Interviewer: The target is a bacterial HIT domain-containing protein: MDCIFCKIAKKEILKEFIYKDQEMMVFPDINPIAPVHLLIMPKKHIVDFLDLEDNLLFGKLKTVIQKLIKNQKLEDRGYKIIVNGGGAQIINHLHFHLIGPLGKKVSIE
The starting antibody Fv, numbered sequentially along each chain, is: VH: QVQLEQSGAEVKKPGSSVKVSCKASGPNFLDFIISWVRQAPGQGLEWMGRIVRASLFTNYAQKFQGRVTFTADKSTATSYMELRSLKSEDTAVYYCARSRTTLSANPLKVWGLGTTVTVSS VL: DIVMTQSPLSLPVIPGEPASISCRSSQSSKDLYLSLFRDWYLQKPGQSPQLLIYLNSNRFSGVPDRFSGSGSGTDFTLTISRVEAEDVGVYYCLQLFEKARLTFGGGTKLEIK

Predicted structure:
């Protein structure tokens, strides 16, 4: 697979990581839409969210995202966690977006 | 249909500032990203930066960092570009252009008609 | 400093013949996913720019299929298979770089011979 994210995982493309371990990597989106816009993904090539069959890996992804929310001080400032699938994604390597702060969207207006 | 309405032409003296408005009406306008692009007479397009409507997050081109400020009110469809310490080389047509925060591509799909700013003594 | 070099600067073409416009990024090819975030715009005389191609090769709604975009690495190209009179104007490439930075090429003026 000539996947750009796989090349980053193999260090064929250099990236500065916000977080990495043996299974996961996290780095900023090149086109951020908020002060924090991080891409969180497994190093293993998984094409779509529907192809994520490893429940332990998904649990680790959830835990890493929760740590990032705290590390980036987003707890009470509004954030979104988004995954694109089914062809809505530009890159066919499973990745989640963490975006914030967005402010609280309580309808007052 | 999304429409972009820009404020009218301005004539300014060197050292002053200009504030150009861009009204980007349409459904879910908070999903818009507003870019500002200028074009000096006889010259090419020059990206100045952008503002994300929902987050008010801004990014400025290095050339304009410190001289330009983009603002918007979350309650209205209007965004503003203020360029300070004007020089004659800032004479240009200033465009606003709109994209969306779809997390796919953010091309500049819709453009305003431009606002001519003339800086002369 | 990231520079977008667009060529040619002027492109006279006979109607019905093909045309090709190139852009080159000074950025090294080590950041290959930047090659996906390339647009082409046309500014017809007296008008605002309009989107032609986005994401390197996708035609925007209403753009004729005679326009195509391609390229990889630092180089990318807009091709017009058969130029028509309404295609006159100045063409600009646009490249996305880190931290949401956009850079236009210098422009190519397409003219009918």
């Amino acid at each position: 697979m000539d996947c750009i994210f796989c090349k980053i995982a193999k260090k064929e493309i250099l990236k500065e990581f916000i977080y990495k371990d043996q299974e996961m990597m996290v780095f900023p989106d090149i086109n951020p839409i908020a002060p924090v816009h991080l891409l969180i993904m497994p190093k293993k090539h998984i094409v779509d969210f529907l192809d994520l069959e490893d429940n332990l890996l998904f649990g680790k992804l959830k835990t890493v995202i929760q740590k990032l929310i705290k590390n980036q001080k987003l707890e009470d400032r509004g954030y979104k966690i988004i995954v694109n699938g089914g062809g809505a994604q530009i890159i066919n390597h499973l990745h989640f977006h963490l975006i914030g702060p967005l402010g609280k969207k309580v309808s007052i207006e | 249909q999304v429409q972009l309405e820009q404020s009218g032409a301005e004539v300014k003296k060197p050292g002053s500032s200009v504030k150009v408005s861009c009204k980007a009406s349409g459904p879910n306008f908070l999903d818009f990203i507003i870019s500002w692009v200028r074009q000096a007479p006889g010259q090419g397009l020059e990206w100045m930066g952008r503002i994300v409507r929902a987050s008010l997050f801004t990014n400025y081109a290095q050339k304009f960092q410190g001289r330009v400020t983009f603002t918007a009110d979350k309650s209205t469809a209007t965004s503003y570009m203020e360029l300070r310490s004007l020089k004659s080389e800032d004479t240009a047509v200033y465009y606003c252009a709109r994209s969306r925060t779809t997390l796919s591509a953010n091309p500049l799909k819709v453009w305003g008609l431009g606002t001519t700013v003339t800086v002369s003594s | 400093d990231i520079v977008m070099t667009q060529s040619p600067l002027s492109l006279p073409v006979i109607p019905g013949e093909p045309a090709s416009i190139s852009c080159r990024s000074s950025q090294s090819s080590k950041d290959l996913y930047l090659s996906l975030f390339r647009d082409w715009y046309l500014q017809k005389p007296g008008q605002s720019p309009q989107l032609l191609i986005y994401l390197n090769s996708n035609r925007f709604s209403g753009v004729p299929d005679r326009f195509s975009g391609s390229g990889s690495g630092t180089d990318f190209t807009l091709t017009i298979s058969r130029v028509e009179a309404e295609d006159v104007g100045v063409y600009y490439c646009l490249q996305l770089f880190e931290k949401a930075r956009l850079t236009f090429g210098g422009g190519t003026k397409l003219e009918i011979k």

Designer: All structures and binding outcomes here come from computational prediction, not measurement.

Interviewer: How do VL lysine 99 to valine and VL alanine 100 to methionine change engagement with the target?

Designer: Predicted engagement stays about the same, so the baseline stands. In CDR-L3, Val99 trades a backbone hydrogen bond with target Ile30 for packing on Ile30 and Pro32. Met100 keeps its backbone bond to Ile30 and adds contact with Asn31 and Pro32. Losses elsewhere may offset this, including the VH Arg50 hydrogen bond to target Asn31 and the VL Glu98 salt bridge to target Lys15.

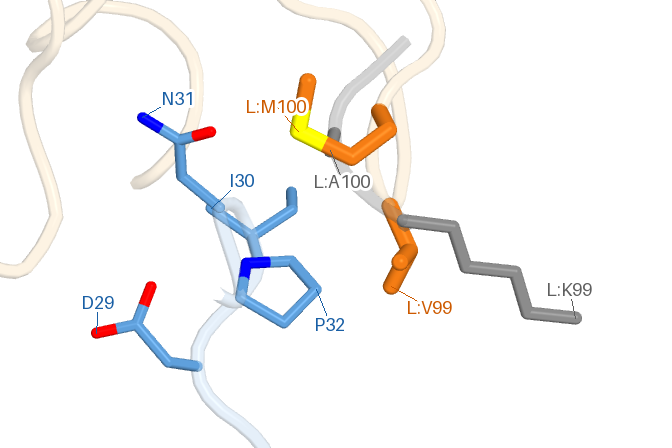
VL lysine 99 to valine and alanine 100 to methionine near target Ile30 and Pro32, with old side chains gray, new ones orange and target residues blue. Throughout, dashed lines are the polar contacts of just the one model drawn; the text goes by what most predictions agree on, which may be fewer bonds.

Interviewer: What is the expected effect of VH phenylalanine 57 to tyrosine?

Designer: Essentially none on predicted binding, and the swap is dropped. Either ring at this CDR-H2 position lies against the target loop of Pro32, Ile33, Ala34 and Pro35, and the hydroxyl finds no partner. VH Ser55 loses its packing on target Ala34.

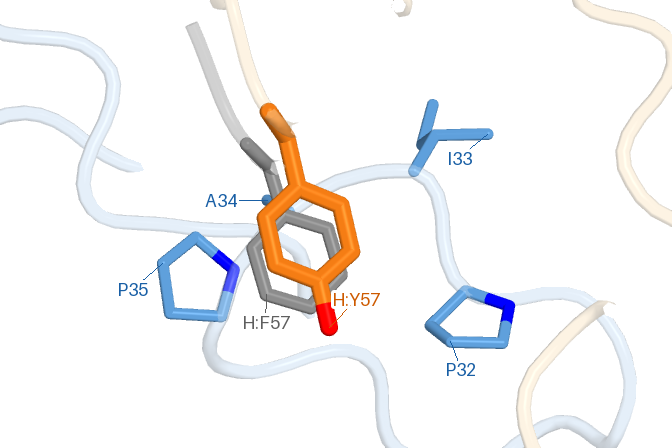
VH phenylalanine 57 to tyrosine beside target Pro32 through Pro35.

Interviewer: Should I expect VH leucine 103 to glycine to leave binding intact?

Designer: Yes, it is predicted to stay intact, and the baseline is unchanged. Leu103 in CDR-H3 rests on target Ile82, His97 and Ile99, whereas glycine only grazes Asn84. That hydrophobic contact looks valuable but is apparently dispensable.

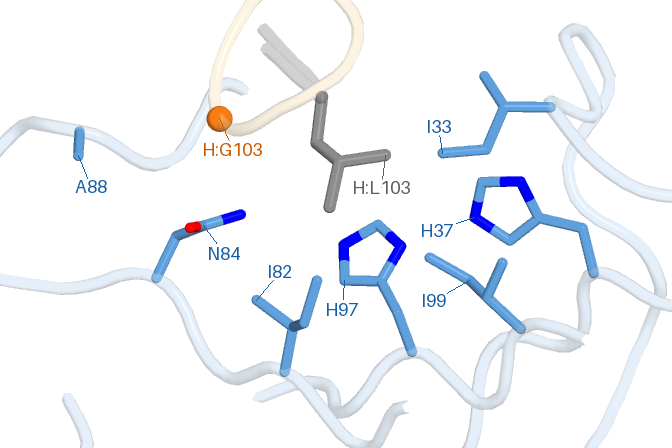
VH leucine 103 to glycine near target Ile82, Asn84, His97 and Ile99.

Interviewer: In which direction do VL tyrosine 33 to phenylalanine and VL phenylalanine 97 to tyrosine push binding?

Designer: Predicted binding stays put, so neither is kept. Without its hydroxyl, residue 33 in CDR-L1 still touches target Ile4 and Ile30, but exchanges Lys15 for the nonpolar Phe5 and Ile91. Either ring at 97 only brushes Ile30. VL Lys30 gains contact with target Leu14, while VH Ser55 loses its packing on target Ala34.

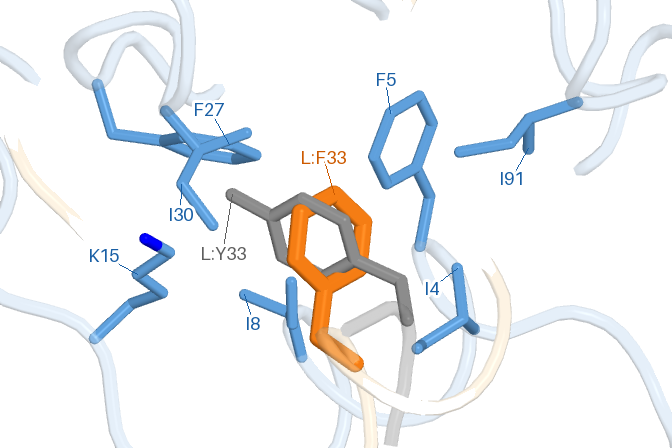
VL tyrosine 33 to phenylalanine among target Ile4, Phe5, Lys15, Ile30 and Ile91.

Interviewer: Would VH phenylalanine 57 to glutamine with VL phenylalanine 37 to tryptophan improve on the baseline?

Designer: No, it is a lateral move in predicted binding, and we pass over it. Gln57 gives up the broad ring contact, keeping only target Ala34, whose backbone it hydrogen-bonds. The larger Trp37 in CDR-L1 keeps target Ile30 and reaches Ile90. These gains may compensate for the lost ring.

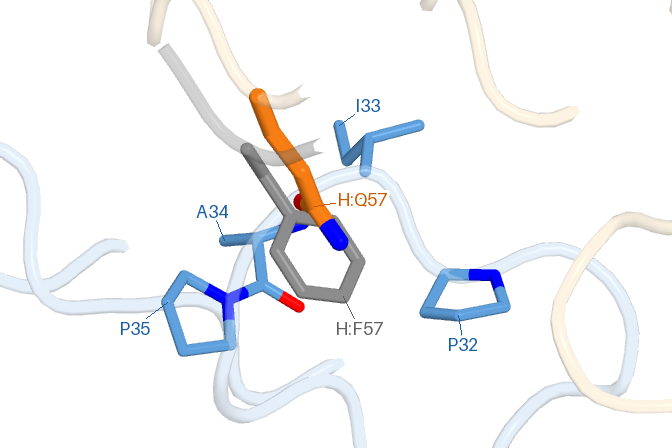
VH phenylalanine 57 to glutamine beside target Pro32 through Pro35.

Interviewer: How do VH phenylalanine 57 to glycine and VL glutamate 98 to glutamine change engagement?

Designer: They greatly weaken predicted engagement, and both are discarded. Glycine removes the side chain covering target Pro32 through Pro35, and glutamine removes the charge that pairs with target Lys15. The complex cannot be placed reliably, so I can't describe new contacts or assign blame to one swap.

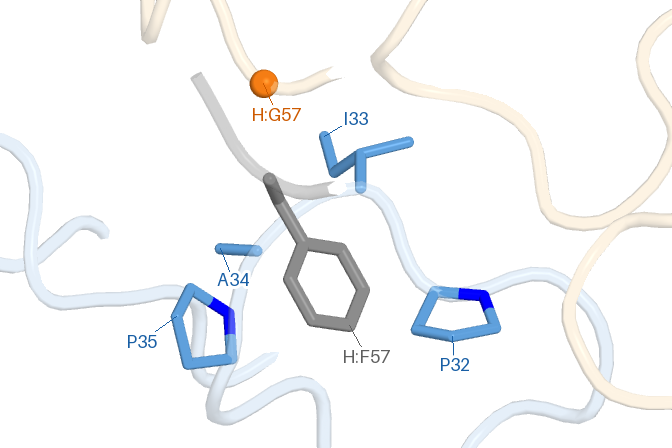
VH phenylalanine 57 to glycine with target Pro32 through Pro35.

Interviewer: What effect do you expect from VH alanine 54 to leucine?

Designer: It is expected to enhance binding, and this design becomes the baseline. Ala54 in CDR-H2 has no consistent contact, while the longer leucine reaches target Leu102. That added hydrophobic pairing probably explains the gain, which comes despite losing the salt bridge between VL Glu98 and target Lys15.

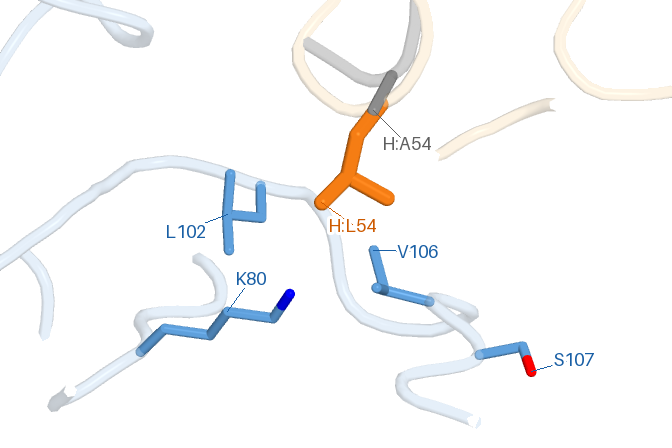
VH alanine 54 to leucine near target Lys80 and Leu102.

Interviewer: On this baseline, does VH phenylalanine 57 to tyrosine leave binding intact or change it?

Designer: It leaves predicted binding intact, and phenylalanine stays. Both rings cover the same stretch of the target, Pro32 through Pro35.

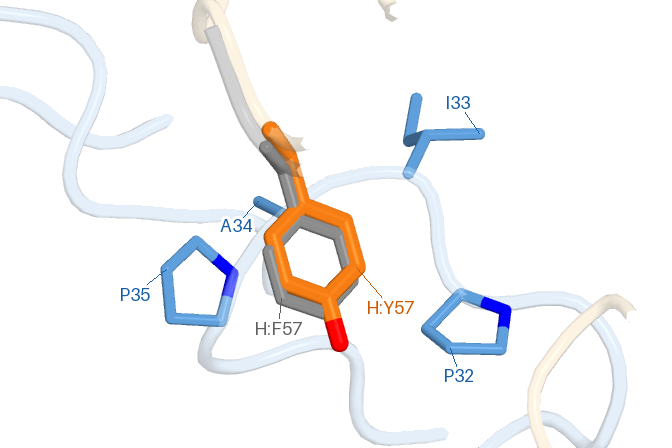
VH phenylalanine 57 to tyrosine against target Pro32 through Pro35.

Interviewer: Which way do VH asparagine 106 to lysine and VL leucine 32 to proline push binding?

Designer: Upward in the prediction, and both join the baseline. In CDR-H3, residue 106 trades a hydrogen bond to target Asn31 for packing on Ile33, presumably through lysine's long carbon chain. Pro32 in VL touches target Ile13 as leucine does, and may stiffen CDR-L1. Nearby, VL Asp31 gains contact with target Ile30, while VL Leu36 leaves target Ile91. Neither swap can be credited alone.

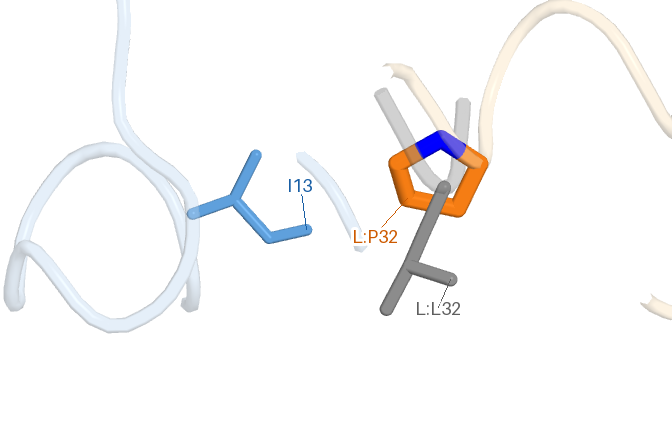
VL leucine 32 to proline beside target Ile13.

Interviewer: Would VH phenylalanine 57 to tyrosine with VL phenylalanine 37 to tyrosine be an improvement?

Designer: No, predicted binding is about level, so the baseline holds. Residue 57 keeps its loop contacts, and residue 37, which now sits on target Ile90, stays there. Neither hydroxyl adds a hydrogen bond to the target.

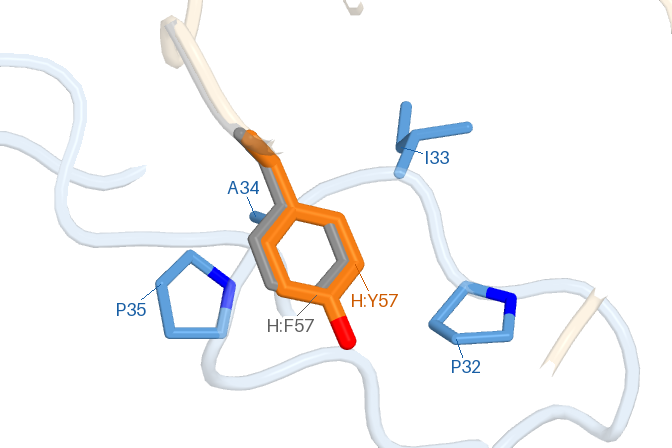
VH phenylalanine 57 to tyrosine alongside target Pro32 through Pro35.

Interviewer: How do VL proline 32 to aspartate and VL leucine 34 to proline alter engagement?

Designer: Modelled engagement hardly changes, and neither is carried forward. Asp32 leaves target Ile13 and only skims Ile4, while residue 34 stays on Ile30. VL Glu98 takes over from VL Asp31 in pairing with target Lys15 and touching Ile30. VL Lys99 regains its backbone bond to target Ile30, but VH Ser104 loses a hydrogen bond to target Asn84. The exchanges seem to cancel.

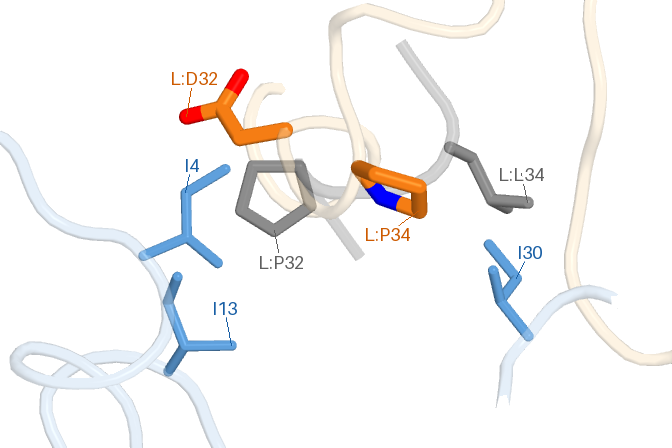
VL proline 32 to aspartate and leucine 34 to proline near target Ile4, Ile13 and Ile30.

Interviewer: Briefly, what should VL alanine 100 to arginine do?

Designer: It is expected to diminish binding, so alanine stays. Alanine lightly touches target Ile30, Asn31 and Pro32, and arginine packs on Pro32 without forming a salt bridge. Methionine is tolerated here in an earlier paired swap, so an unpartnered charge is a likelier problem than size alone.

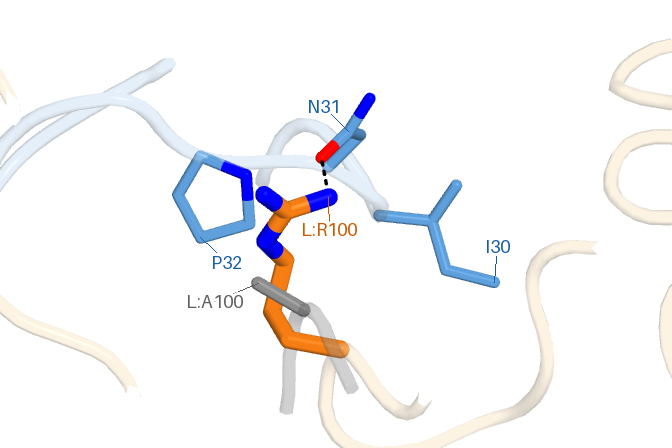
VL alanine 100 to arginine beside target Ile30, Asn31 and Pro32.

Interviewer: Do VH asparagine 59 to isoleucine and VL phenylalanine 37 to isoleucine leave binding intact or change it?

Designer: They change predicted binding for the better, giving a new baseline. Residue 59 in CDR-H2 only grazes target Pro32 before and after. Ile37 makes less contact with target Ile90 than the ring does, and VH Ser104 loses its bond to target Asn84. The contacts don't explain this gain.

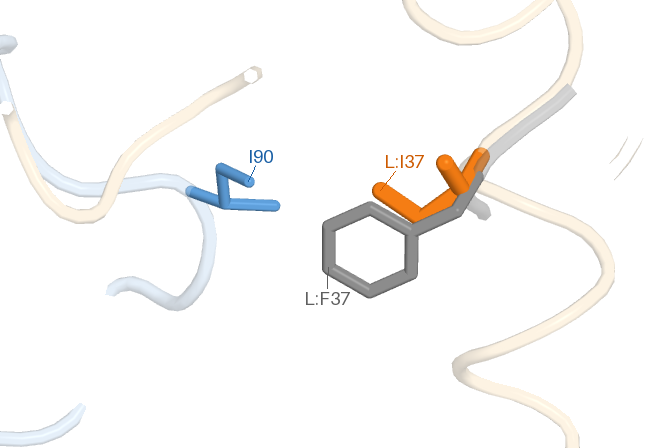
VL phenylalanine 37 to isoleucine near target Ile90.

Interviewer: In which direction does VH phenylalanine 57 to tyrosine push binding now?

Designer: Nowhere, according to the prediction, so phenylalanine remains. The ring contacts are the same. VH Ser104 gains hydrogen bonds to target Asn84 and the backbone of Ala88, with no evident benefit.

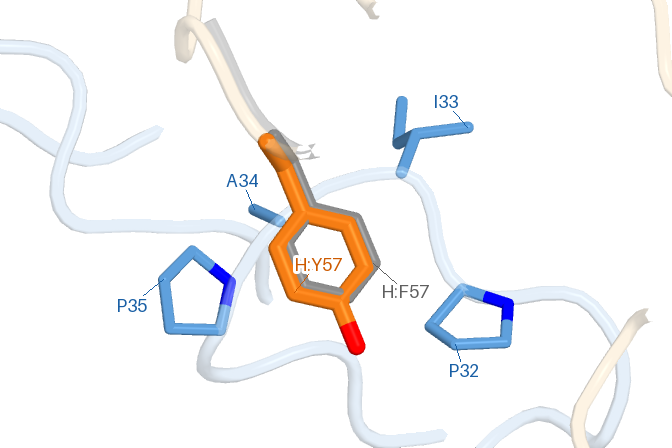
VH phenylalanine 57 to tyrosine next to target Pro32 through Pro35.

Interviewer: Would VH threonine 101 to isoleucine improve on the baseline?

Designer: No, it is a setback for predicted binding, and threonine stays. Both residues at this CDR-H3 position pack on target Ile33, so the contacts give no reason. The hydroxyl may support the loop, or isoleucine may be too bulky.

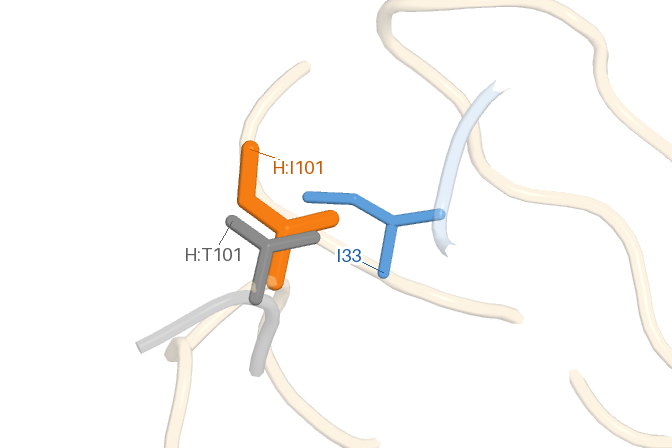
VH threonine 101 to isoleucine beside target Ile33.

Interviewer: Which design comes out best overall?

Designer: The one with Leu54, Ile59 and Lys106 in VH and Pro32 and Ile37 in VL. Its predicted binding is far better than the start's, with moderate confidence in the interface. Its sequence is: VH: QVQLEQSGAEVKKPGSSVKVSCKASGPNFLDFIISWVRQAPGQGLEWMGRIVRLSLFTIYAQKFQGRVTFTADKSTATSYMELRSLKSEDTAVYYCARSRTTLSAKPLKVWGLGTTVTVSS VL: DIVMTQSPLSLPVIPGEPASISCRSSQSSKDPYLSLIRDWYLQKPGQSPQLLIYLNSNRFSGVPDRFSGSGSGTDFTLTISRVEAEDVGVYYCLQLFEKARLTFGGGTKLEIK

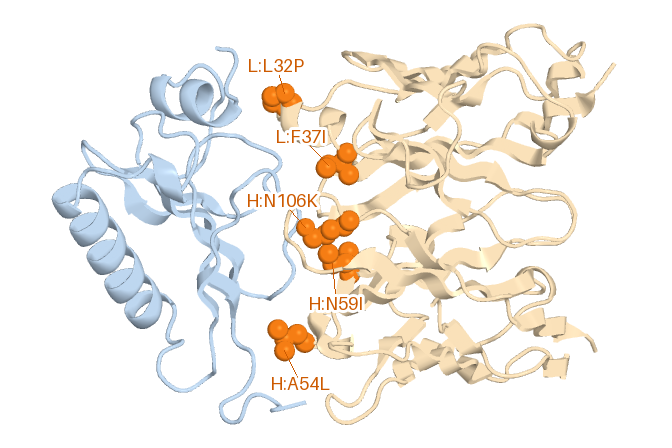
The whole final complex, with the target pale blue, the binder pale orange and side chains that differ from the start as orange spheres.

Interviewer: What does this target want from a binder?

Designer: The predictions favor close coverage of its loop from Ile30 to Pro35. A ring at VH 57, phenylalanine or tyrosine, spans much of it. VH Val52, Thr101 and Lys106 pack on target Ile33, while VH Arg50 and Ser55 hydrogen-bond to the loop's backbone.

They also favor nonpolar contacts around that loop: VH Leu54 on target Lys80 and Leu102, VL Pro32 on target Ile4 and Ile13, and VL Tyr33 on target Ile30, Ile90 and Ile91. VL Asp31 supplies an acidic partner for target Lys15. The isoleucines at VH 59 and VL 37 are favored as a pair, for unclear reasons.

Extra hydroxyls on the rings bring no predicted gain. The changes to avoid are arginine at VL 100, isoleucine at VH 101, and glycine at VH 57 combined with glutamine at VL 98.